# Redesigning a minibinder for the PepSY domain-containing protein from Algoriphagus

Target, PepSY domain-containing protein (possibly one domain of it): MKTSIKLFTLILFTFLMACSSTDAEDPLDVFREIAYNSLTATEKSSLIGDWKEAEVGSWVDGYYLVSFATKDDSTLGPIRVVVDPVRGVVIEKLPRF
Binder, 63-residue starting design: KLSEEELKELFEAFINAKPEELKKKYKLFKKLSEDDIEILRKNYPPQFVDSFVKFVERIKERA

Predicted complex (target, then binder):
Amino acid sequence: MKTSIKLFTLILFTFLMACSSTDAEDPLDVFREIAYNSLTATEKSSLIGDWKEAEVGSWVDGYYLVSFATKDDSTLGPIRVVVDPVRGVVIEKLPRF
Amino acid sequence: KLSEEELKELFEAFINAKPEELKKKYKLFKKLSEDDIEILRKNYPPQFVDSFVKFVERIKERA
């Protein structure tokens, strides 16, 4: 059993190193976080996956559109949040279906 | 060091909401210097430059 314990420890240590080496930075996370922090607790609970998976696109007037996939997308569509990068705030949450 | 062309492209991608360009140019944010920011301050309104500086600071904090 001692050999199995040493192998488990090595695998766990290697896993932690792999997580560190996969720190890919995405500058759009700045906008994802602003949008995410504007959501109610109910909206946050409806999300599929992590907030870092939100799609970020362009909106009119130099604003960003952050779209969160939800478990209700087939009936209500995604949660869509408009972010003003200059003011660093949410200016609007688009209506759902 | 960024060229003036690279600097203007990066800044304009931010203010004109070009997220794909921001993502592709991520590594350039780490090369920004105080001299680069001064070039922006001379050419753009202060509220846009200030928001860009805050954006860059948030990116560097995540690194």
């Amino acid at each position: 059993m001692k050999t199995s314990i040493k192998l488990f420890t090595l695998i766990l240590f290697t896993f932690l190193m792999a997580c560190s080496s996969t720190d890919a930075e995405d500058p759009l996370d700045v906008f994802r976080e602003i949008a995410y922090n504007s959501l109610t607790a109910t909206e946050k609970s409806s999300l599929i996956g992590d907030w870092k998976e939100a799609e970020v696109g362009s909106w009119v007037d130099g604003y960003y559109l952050v779209s969160f996939a939800t478990k209700d997308d087939s009936t209500l569509g995604p949660i869509r949040v408009v972010v003003d990068p200059v003011r660093g705030v949410v200016i609007e949450k688009l209506p759902r279906f | 060091k960024l060229s003036e062309e690279e600097l203007k492209e990066l800044f304009e991608a931010f203010i004109n909401a070009k997220p794909e360009e921001l993502k592709k140019k991520y590594k350039l944010f780490k090369k920004l210097s105080e001299d680069d920011i001064e070039i922006l301050r001379k050419n753009y309104p202060p509220q846009f430059v200030d928001s860009f500086v805050k954006f860059v600071e948030r990116i560097k904090e995540r690194a």

The site on the target combined a helix, running from Pro27 to Ile34, with strand residues Val56 to Ser58, Tyr63 and Tyr64, and a loop at Pro85 and Val86. It was largely nonpolar, with acidic residues (Asp26, Asp29, Glu33) along one side.

In the starting design, binder residues Phe14, Pro19, Leu22 and Phe55 supplied much of the nonpolar contact. Binder Lys23, Arg58 and Arg62 formed salt bridges with target Asp26, Glu33 and Asp29, respectively. The backbones of binder Ala13 and Phe14 both hydrogen-bonded to target Tyr64.

The structures and the binding outcomes below all came out of a structure prediction model; nothing here was measured in a lab. Each step was compared with the parent sequence, meaning the best design up to that point.

## 1. Phe14Glu and Phe55Met

Binding-wise, the Phe14Glu and Phe55Met variant was predicted to be severely impaired, so the parent sequence stayed as it was. In the parent, Phe14 on helix 1 lay against target Phe31 and Pro85, while Phe55 on helix 4 contacted Pro27, Val30 and Phe31. The model gave no reliable placement for the double variant, so its new contacts can't be read. A likely contributor was the negative charge that Glu14 would bring to a nonpolar patch, but the two substitutions were never separated.

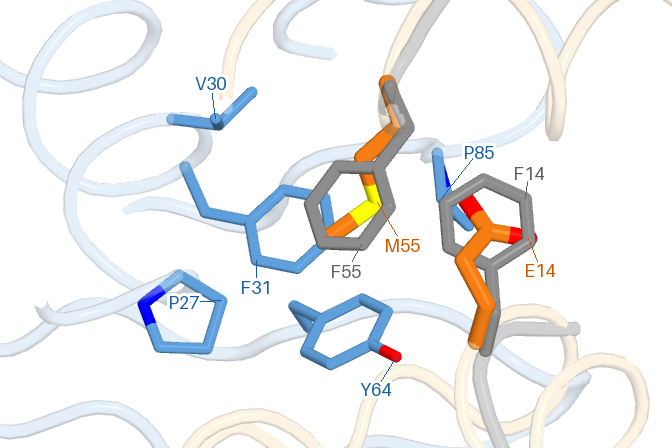
Close-up of Phe14Glu and Phe55Met laid onto the earlier design's pose, with the old side chains gray, the new ones orange and target residues Pro27, Val30, Phe31, Tyr64 and Pro85 blue. The close-ups each come from a single predicted structure, whose polar contacts are dashed; a bond that most other predictions lack is treated as absent in the text.

## 2. Ala17Trp and Pro19Lys

For variant Ala17Trp and Pro19Lys, predicted target affinity versus the parent sequence was far lower, and the parent was kept. Ala17, in the loop after helix 1, had sat against target Ser58, Gly62 and Tyr64. Pro19, at helix 2, had covered Leu28, Val56, Gly57 and Tyr64. No dependable pose came back for the variant. The large Trp may have been too bulky for Ala17's place, and the charged Lys may have suited Pro19's nonpolar surroundings poorly; the step can't say which mattered more.

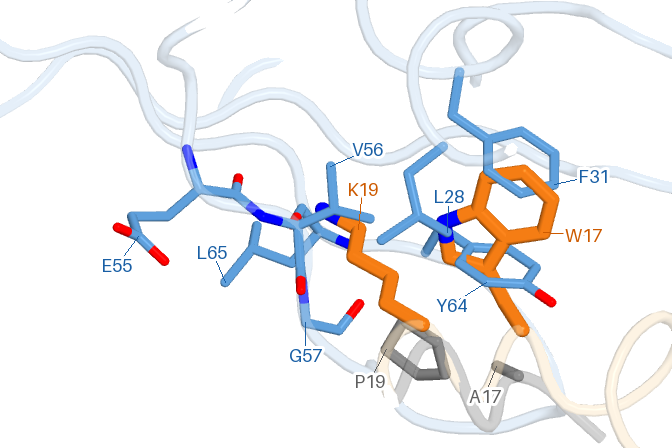
Close-up of Ala17Trp and Pro19Lys laid onto the earlier design's pose, with target residues Leu28, Phe31, Glu55, Val56, Gly57, Tyr64 and Leu65.

## 3. Pro19Trp and Arg62Tyr

Binding to the target after Pro19Trp and Arg62Tyr was predicted, tentatively, to be greatly reduced. The parent sequence was retained. Pro19 had the same nonpolar contacts as before, and Arg62 on helix 4 had a salt bridge with target Asp29, though it also sat near the like-charged Lys52. The variant's position on the target was too uncertain to interpret. Tyr carries no charge to replace the Arg62 salt bridge, and Trp is much larger than Pro, so either change could plausibly have hurt.

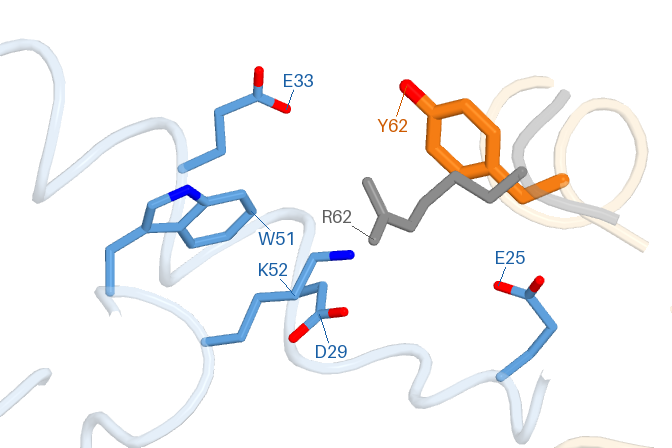
Close-up of Arg62Tyr laid onto the earlier design's pose, with target residues Glu25, Asp29, Glu33, Trp51 and Lys52.

## 4. Phe14Leu

Binding-wise, the Phe14Leu variant was predicted to be badly impaired, and the parent sequence carried on unchanged. This substitution stood alone, so the result belongs to position 14. Leu14 still touched target Phe31, and its backbone still hydrogen-bonded to Tyr64, but the contact with Pro85 was gone. The probable reason is size and shape: Leu is nonpolar like Phe, but smaller and without an aromatic ring.

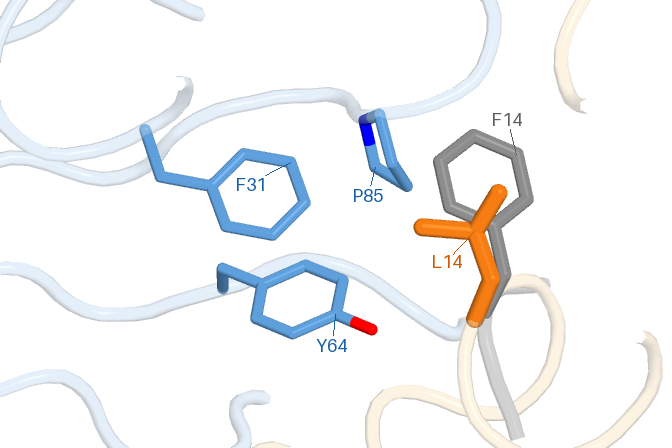
Close-up of Phe14Leu with target residues Phe31, Tyr64 and Pro85.

## 5. Ala17Gly

For variant Ala17Gly, predicted target affinity versus the parent sequence was similar, so the parent was not replaced. Ala17's packing against target Ser58, Gly62 and Tyr64 gave way to a hydrogen bond from the Gly17 backbone to Ser58. Elsewhere, Pro19 gained contact with Ser58, Tyr26 hydrogen-bonded to Glu25, and the Ser51 side chain hydrogen-bonded to the backbone of Val86. These gains may have offset the lost methyl group, leaving little net change.

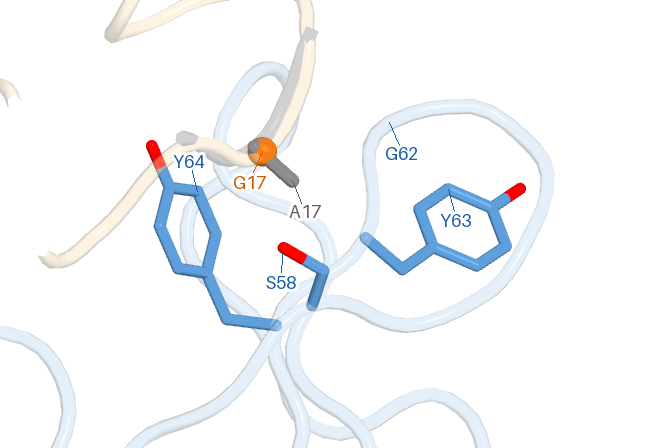
Close-up of Ala17Gly with target residues Ser58, Gly62, Tyr63 and Tyr64.

## 6. Ala17Asn and Arg62Lys

Binding to the target after Ala17Asn and Arg62Lys was predicted, tentatively, to be much reduced, and the parent sequence remained in place. Ala17 had packed in the loop contact near target Tyr64, and Arg62 had paired with Asp29. The model was unsure where the variant sat, so neither new side chain could be followed. Since Lys keeps the positive charge, the larger, polar Asn at a tight spot is a reasonable suspect, though not an isolated one.

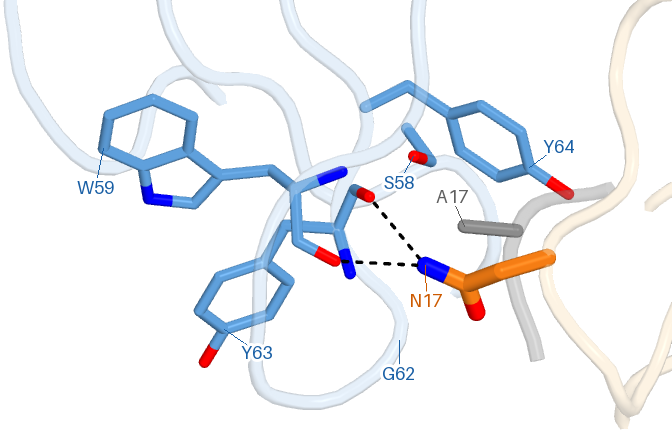
Close-up of Ala17Asn with target residues Ser58, Trp59, Gly62, Tyr63 and Tyr64.

## 7. Asn16Thr

Binding-wise, the Asn16Thr variant was predicted to be essentially unchanged, and the parent sequence was kept. Asn16, near the end of helix 1, had only grazed target Gly62, and Thr16 did the same. With so little contact on either side of the substitution, the side chain probably had little influence on binding.

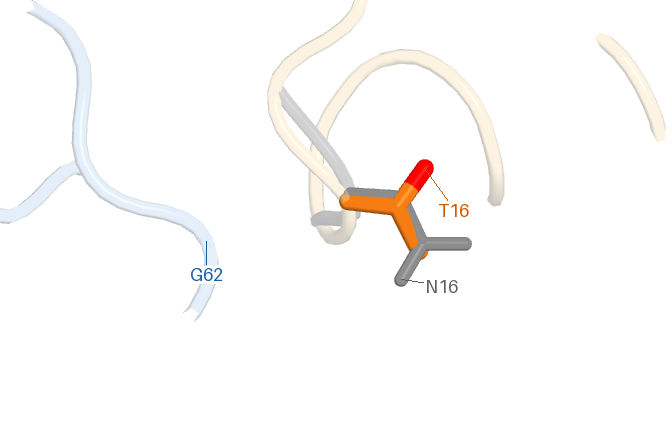
Close-up of Asn16Thr with target residue Gly62.

## 8. Ala13Ser and Lys18Thr

For variant Ala13Ser and Lys18Thr, predicted target affinity versus the parent sequence was drastically lower; the parent stood. Ala13's backbone hydrogen bond to target Tyr64 disappeared, and Ser13 had no lasting contact with the target. Thr18 made only marginal contact with Ser58 and Tyr64, much as Lys18 had with Tyr64. The larger change was at the neighboring Phe14, which left Phe31 and Pro85, lost its backbone hydrogen bond to Tyr64, and moved onto Val86. Losing that anchor probably outweighed the new contacts of Ile15 with Val86 and the Ala17 backbone with Tyr64. Which substitution triggered the shift is unknown.

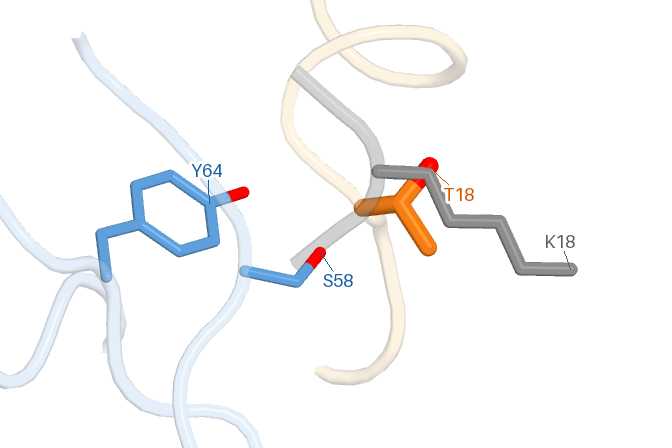
Close-up of Lys18Thr with target residues Ser58 and Tyr64.

## 9. Phe14Tyr and Pro19Leu

Binding to the target after Phe14Tyr and Pro19Leu was predicted, tentatively, to be strongly reduced. No change was carried forward. Phe14 had been packed on target Phe31 and Pro85, and Pro19 on Leu28, Val56, Gly57 and Tyr64. The predicted pose was too unsure to show what replaced those contacts. Tyr keeps the aromatic ring, whereas Leu swaps Pro's compact ring for a flexible chain, but the pair alone can't assign the blame.

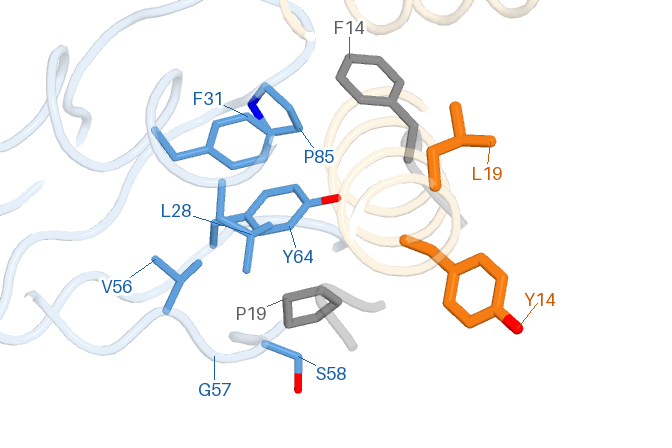
Close-up of Phe14Tyr and Pro19Leu laid onto the earlier design's pose, with target residues Leu28, Phe31, Val56, Gly57, Ser58, Tyr64 and Pro85.

## 10. Phe14Ile

Binding-wise, the Phe14Ile variant was predicted to be heavily impaired, leaving the parent sequence in force. Phe14's packing on target Phe31 and Pro85 could not be traced in the variant, because no trustworthy pose emerged. As with Leu14, the side chain was nonpolar but lacked an aromatic ring, which suggests that greasiness alone was not enough here.

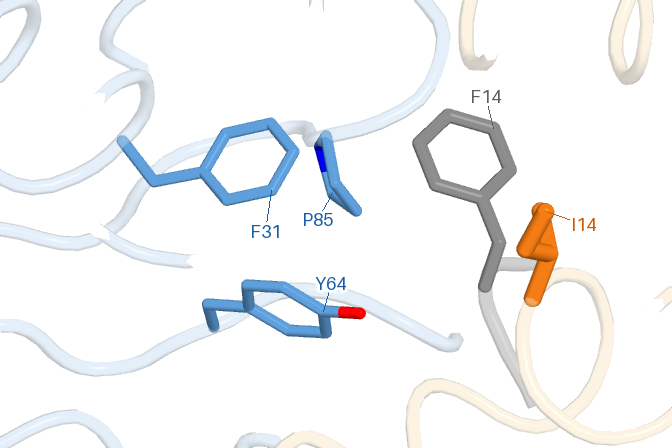
Close-up of Phe14Ile with target residues Phe31, Tyr64 and Pro85.

## 11. Gln47Phe

For variant Gln47Phe, predicted target affinity versus the parent sequence was similar, and the parent was retained. Gln47 on helix 4 had made slight contact with target Val86. Phe47 packed against it properly, and Ser51 gained a side-chain hydrogen bond to the backbone of Val86. The contacts looked richer without a predicted benefit, and they don't explain why.

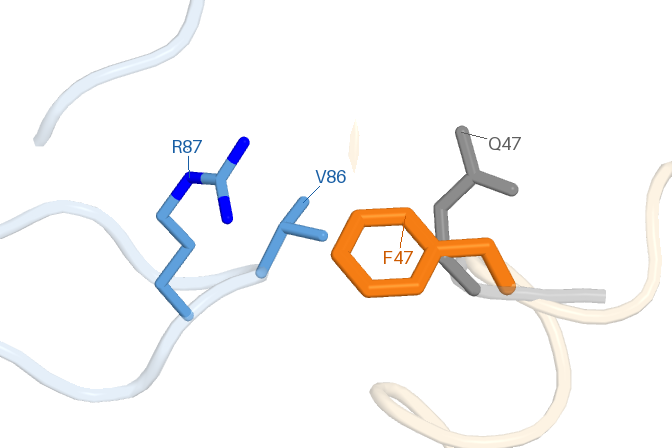
Close-up of Gln47Phe with target residues Val86 and Arg87.

## 12. Phe14Tyr and Tyr26Lys

Binding to the target after Phe14Tyr and Tyr26Lys was predicted, tentatively, to be improved, and this double variant became the new parent sequence. Tyr14 kept Phe14's packing on target Phe31 and Pro85 and its backbone hydrogen bond to Tyr64, and its side chain added a hydrogen bond to the backbone of Pro85. At position 26 on helix 2, contact with Glu25 and Pro27 became contact with Ala24 and Pro27. Pro19 also reached Ser58, Lys23 exchanged packing on Asp26 for packing on Leu28, and Ser51 hydrogen-bonded to the backbone of Pro85. Tyr14's added polar contact is a plausible source of the gain, but Lys26 may have shared in it.

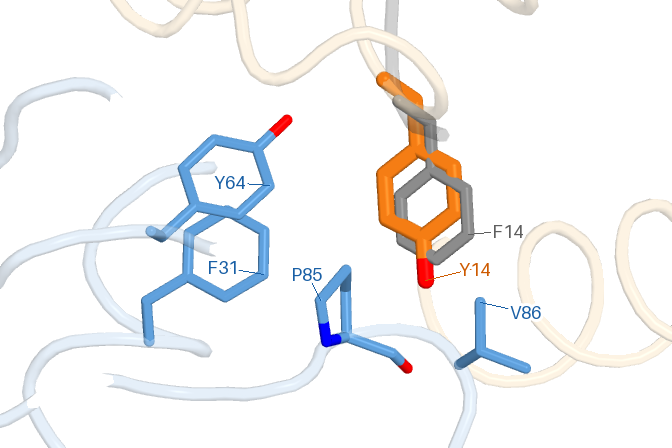
Close-up of Phe14Tyr with target residues Phe31, Tyr64, Pro85 and Val86.

## 13. Lys26Trp

Binding-wise, the Lys26Trp variant was predicted to be impaired, so the parent sequence kept Lys26. Trp26 held the contacts with target Ala24 and Pro27 and added Glu25, while Lys23 packed on Asp26 again. More contact therefore came with a worse prediction. One possible reason is the loss of Lys26's positive charge near the acidic Glu25 and Asp26, although no salt bridge from Lys26 had been seen.

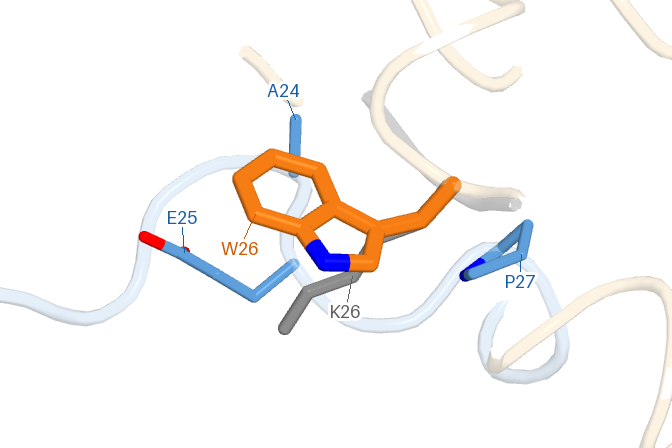
Close-up of Lys26Trp with target residues Ala24, Glu25 and Pro27.

## 14. Pro19Glu

For variant Pro19Glu, predicted target affinity versus the parent sequence was far lower, and the parent did not change. Pro19 now contacted target Leu28, Val56, Gly57, Ser58 and Tyr64. With Glu19, the model could not place the binder with any certainty. A negative charge amid these mostly nonpolar contacts is the likely problem, and here no second substitution clouded the result.

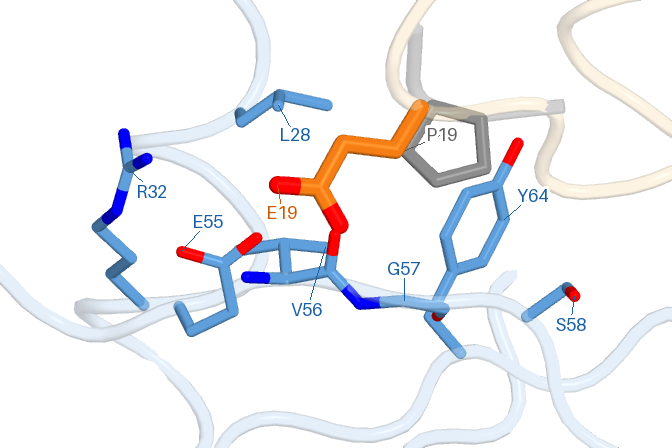
Close-up of Pro19Glu laid onto the earlier design's pose, with target residues Leu28, Arg32, Glu55, Val56, Gly57, Ser58 and Tyr64.

## 15. Ala13Gln

Binding to the target after Ala13Gln was predicted, tentatively, to be improved, and Gln13 joined Tyr14 and Lys26 in the parent sequence. The contacts pointed the other way: Ala13's backbone hydrogen bond to target Tyr64 was no longer present, and Gln13 hardly met Tyr64 at all. Nothing at the interface accounts for the gain, so its cause remains open.

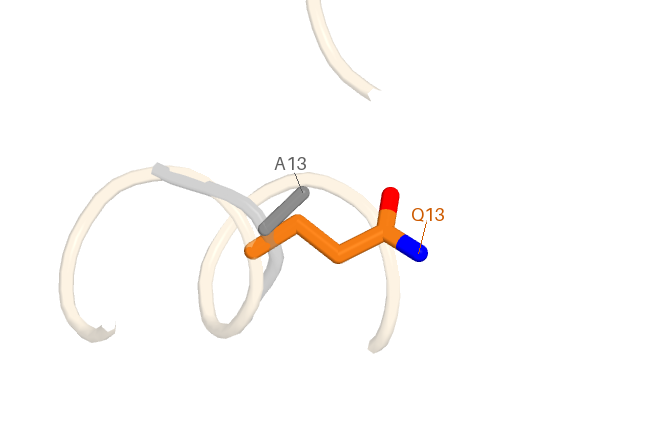
Close-up of Ala13Gln, where no target residue is close enough to be drawn.

## 16. Lys23Arg and Arg62Asp

Binding-wise, the Lys23Arg and Arg62Asp variant was predicted to be profoundly impaired, and the parent sequence was left alone. Lys23 had packed on target Asp26 and Leu28 and formed a salt bridge with Asp26, despite lying near the like-charged Arg32. Arg23 kept only the packing on Asp26. Arg62 had packed on Asp29 and paired with Glu33; Asp62 had just a faint contact with Glu25. Placing a negative charge beside an acidic stretch is the likelier fault, though Arg23 was not tested separately.

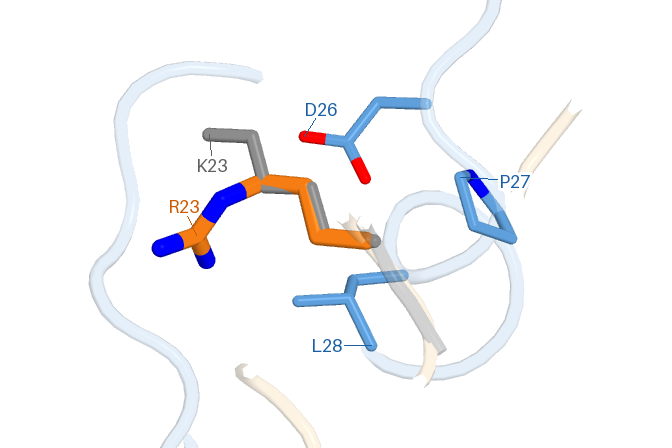
Close-up of Lys23Arg with target residues Asp26, Pro27 and Leu28.

## 17. Pro19Ala

For variant Pro19Ala, predicted target affinity versus the parent sequence was very much lower, and the parent sequence was kept. Ala19 still touched target Leu28, Val56, Gly57 and Tyr64, losing only Ser58, but the binder's whole pose shifted. Ala is nonpolar but smaller than Pro and lacks its rigid ring, which may be why it could not hold the same arrangement.

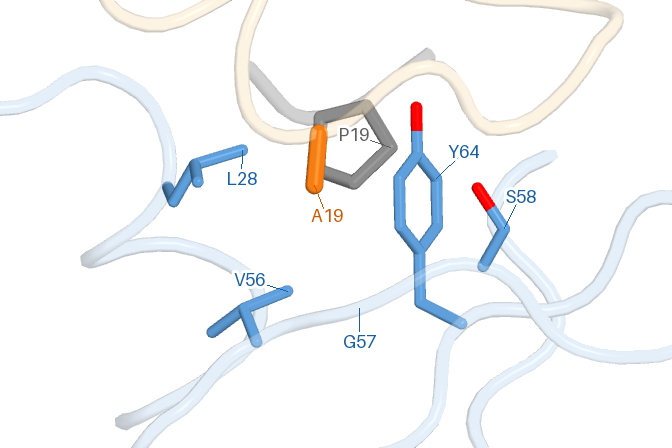
Close-up of Pro19Ala with target residues Leu28, Val56, Gly57, Ser58 and Tyr64.

## The overall best design

The best design was the one from step 15, carrying Ala13Gln, Phe14Tyr and Tyr26Lys. It was predicted to bind better than the starting design, with a confidently modelled interface.

Final binder: KLSEEELKELFEQYINAKPEELKKKKKLFKKLSEDDIEILRKNYPPQFVDSFVKFVERIKERA

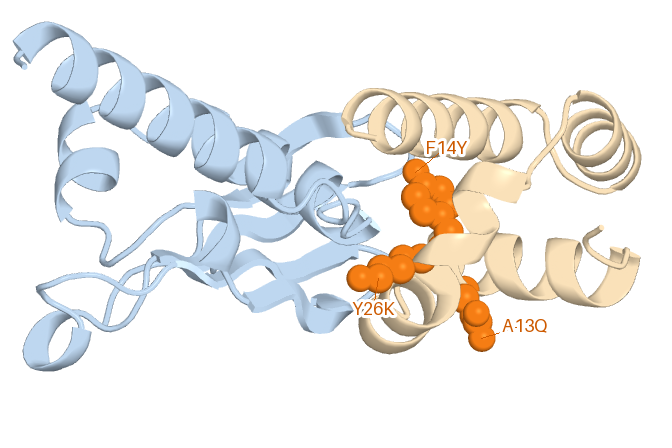
The whole final complex, with the target pale blue, the binder pale orange and the side chains that differ from the start shown as orange spheres.

## What this target wants from a binder

The predictions favored an aromatic residue at binder position 14, against target Phe31 and Pro85. Leu and Ile each failed there alone. Tyr was in the best design, but it improved matters alongside Lys26 and failed alongside Leu19, so its own contribution is unproven.

Position 19 favored Pro, set among target Leu28, Val56, Gly57 and Tyr64. Glu and Ala each failed alone, and Lys, Trp and Leu failed in pairs. A compact, rigid, nonpolar residue appears to be needed, and a charge is best avoided.

Position 17 favored something small: Ala and Gly were predicted to be about equal, while Trp and Asn appeared only in failed pairs. Position 26 favored Lys over Trp, even though Trp made more contacts. Gln at position 13 helped for no visible reason.

On the acidic side of the site, the final model paired Lys23 with target Asp26, and Arg58 and Arg62 with Glu33. Keeping positive charge there is sensible, and Asp62 looks like a poor choice. Every substitution at position 62 was tested with another, however, so the preference for Arg remains provisional. Phe55 filled the nonpolar surface of Pro27, Val30 and Phe31, but its replacement by Met was likewise never tested alone.

Positions 16 and 47 tolerated change without predicted gain. Phe47 and Trp26 carry the broader lesson: extra contact with this target did not by itself predict better binding.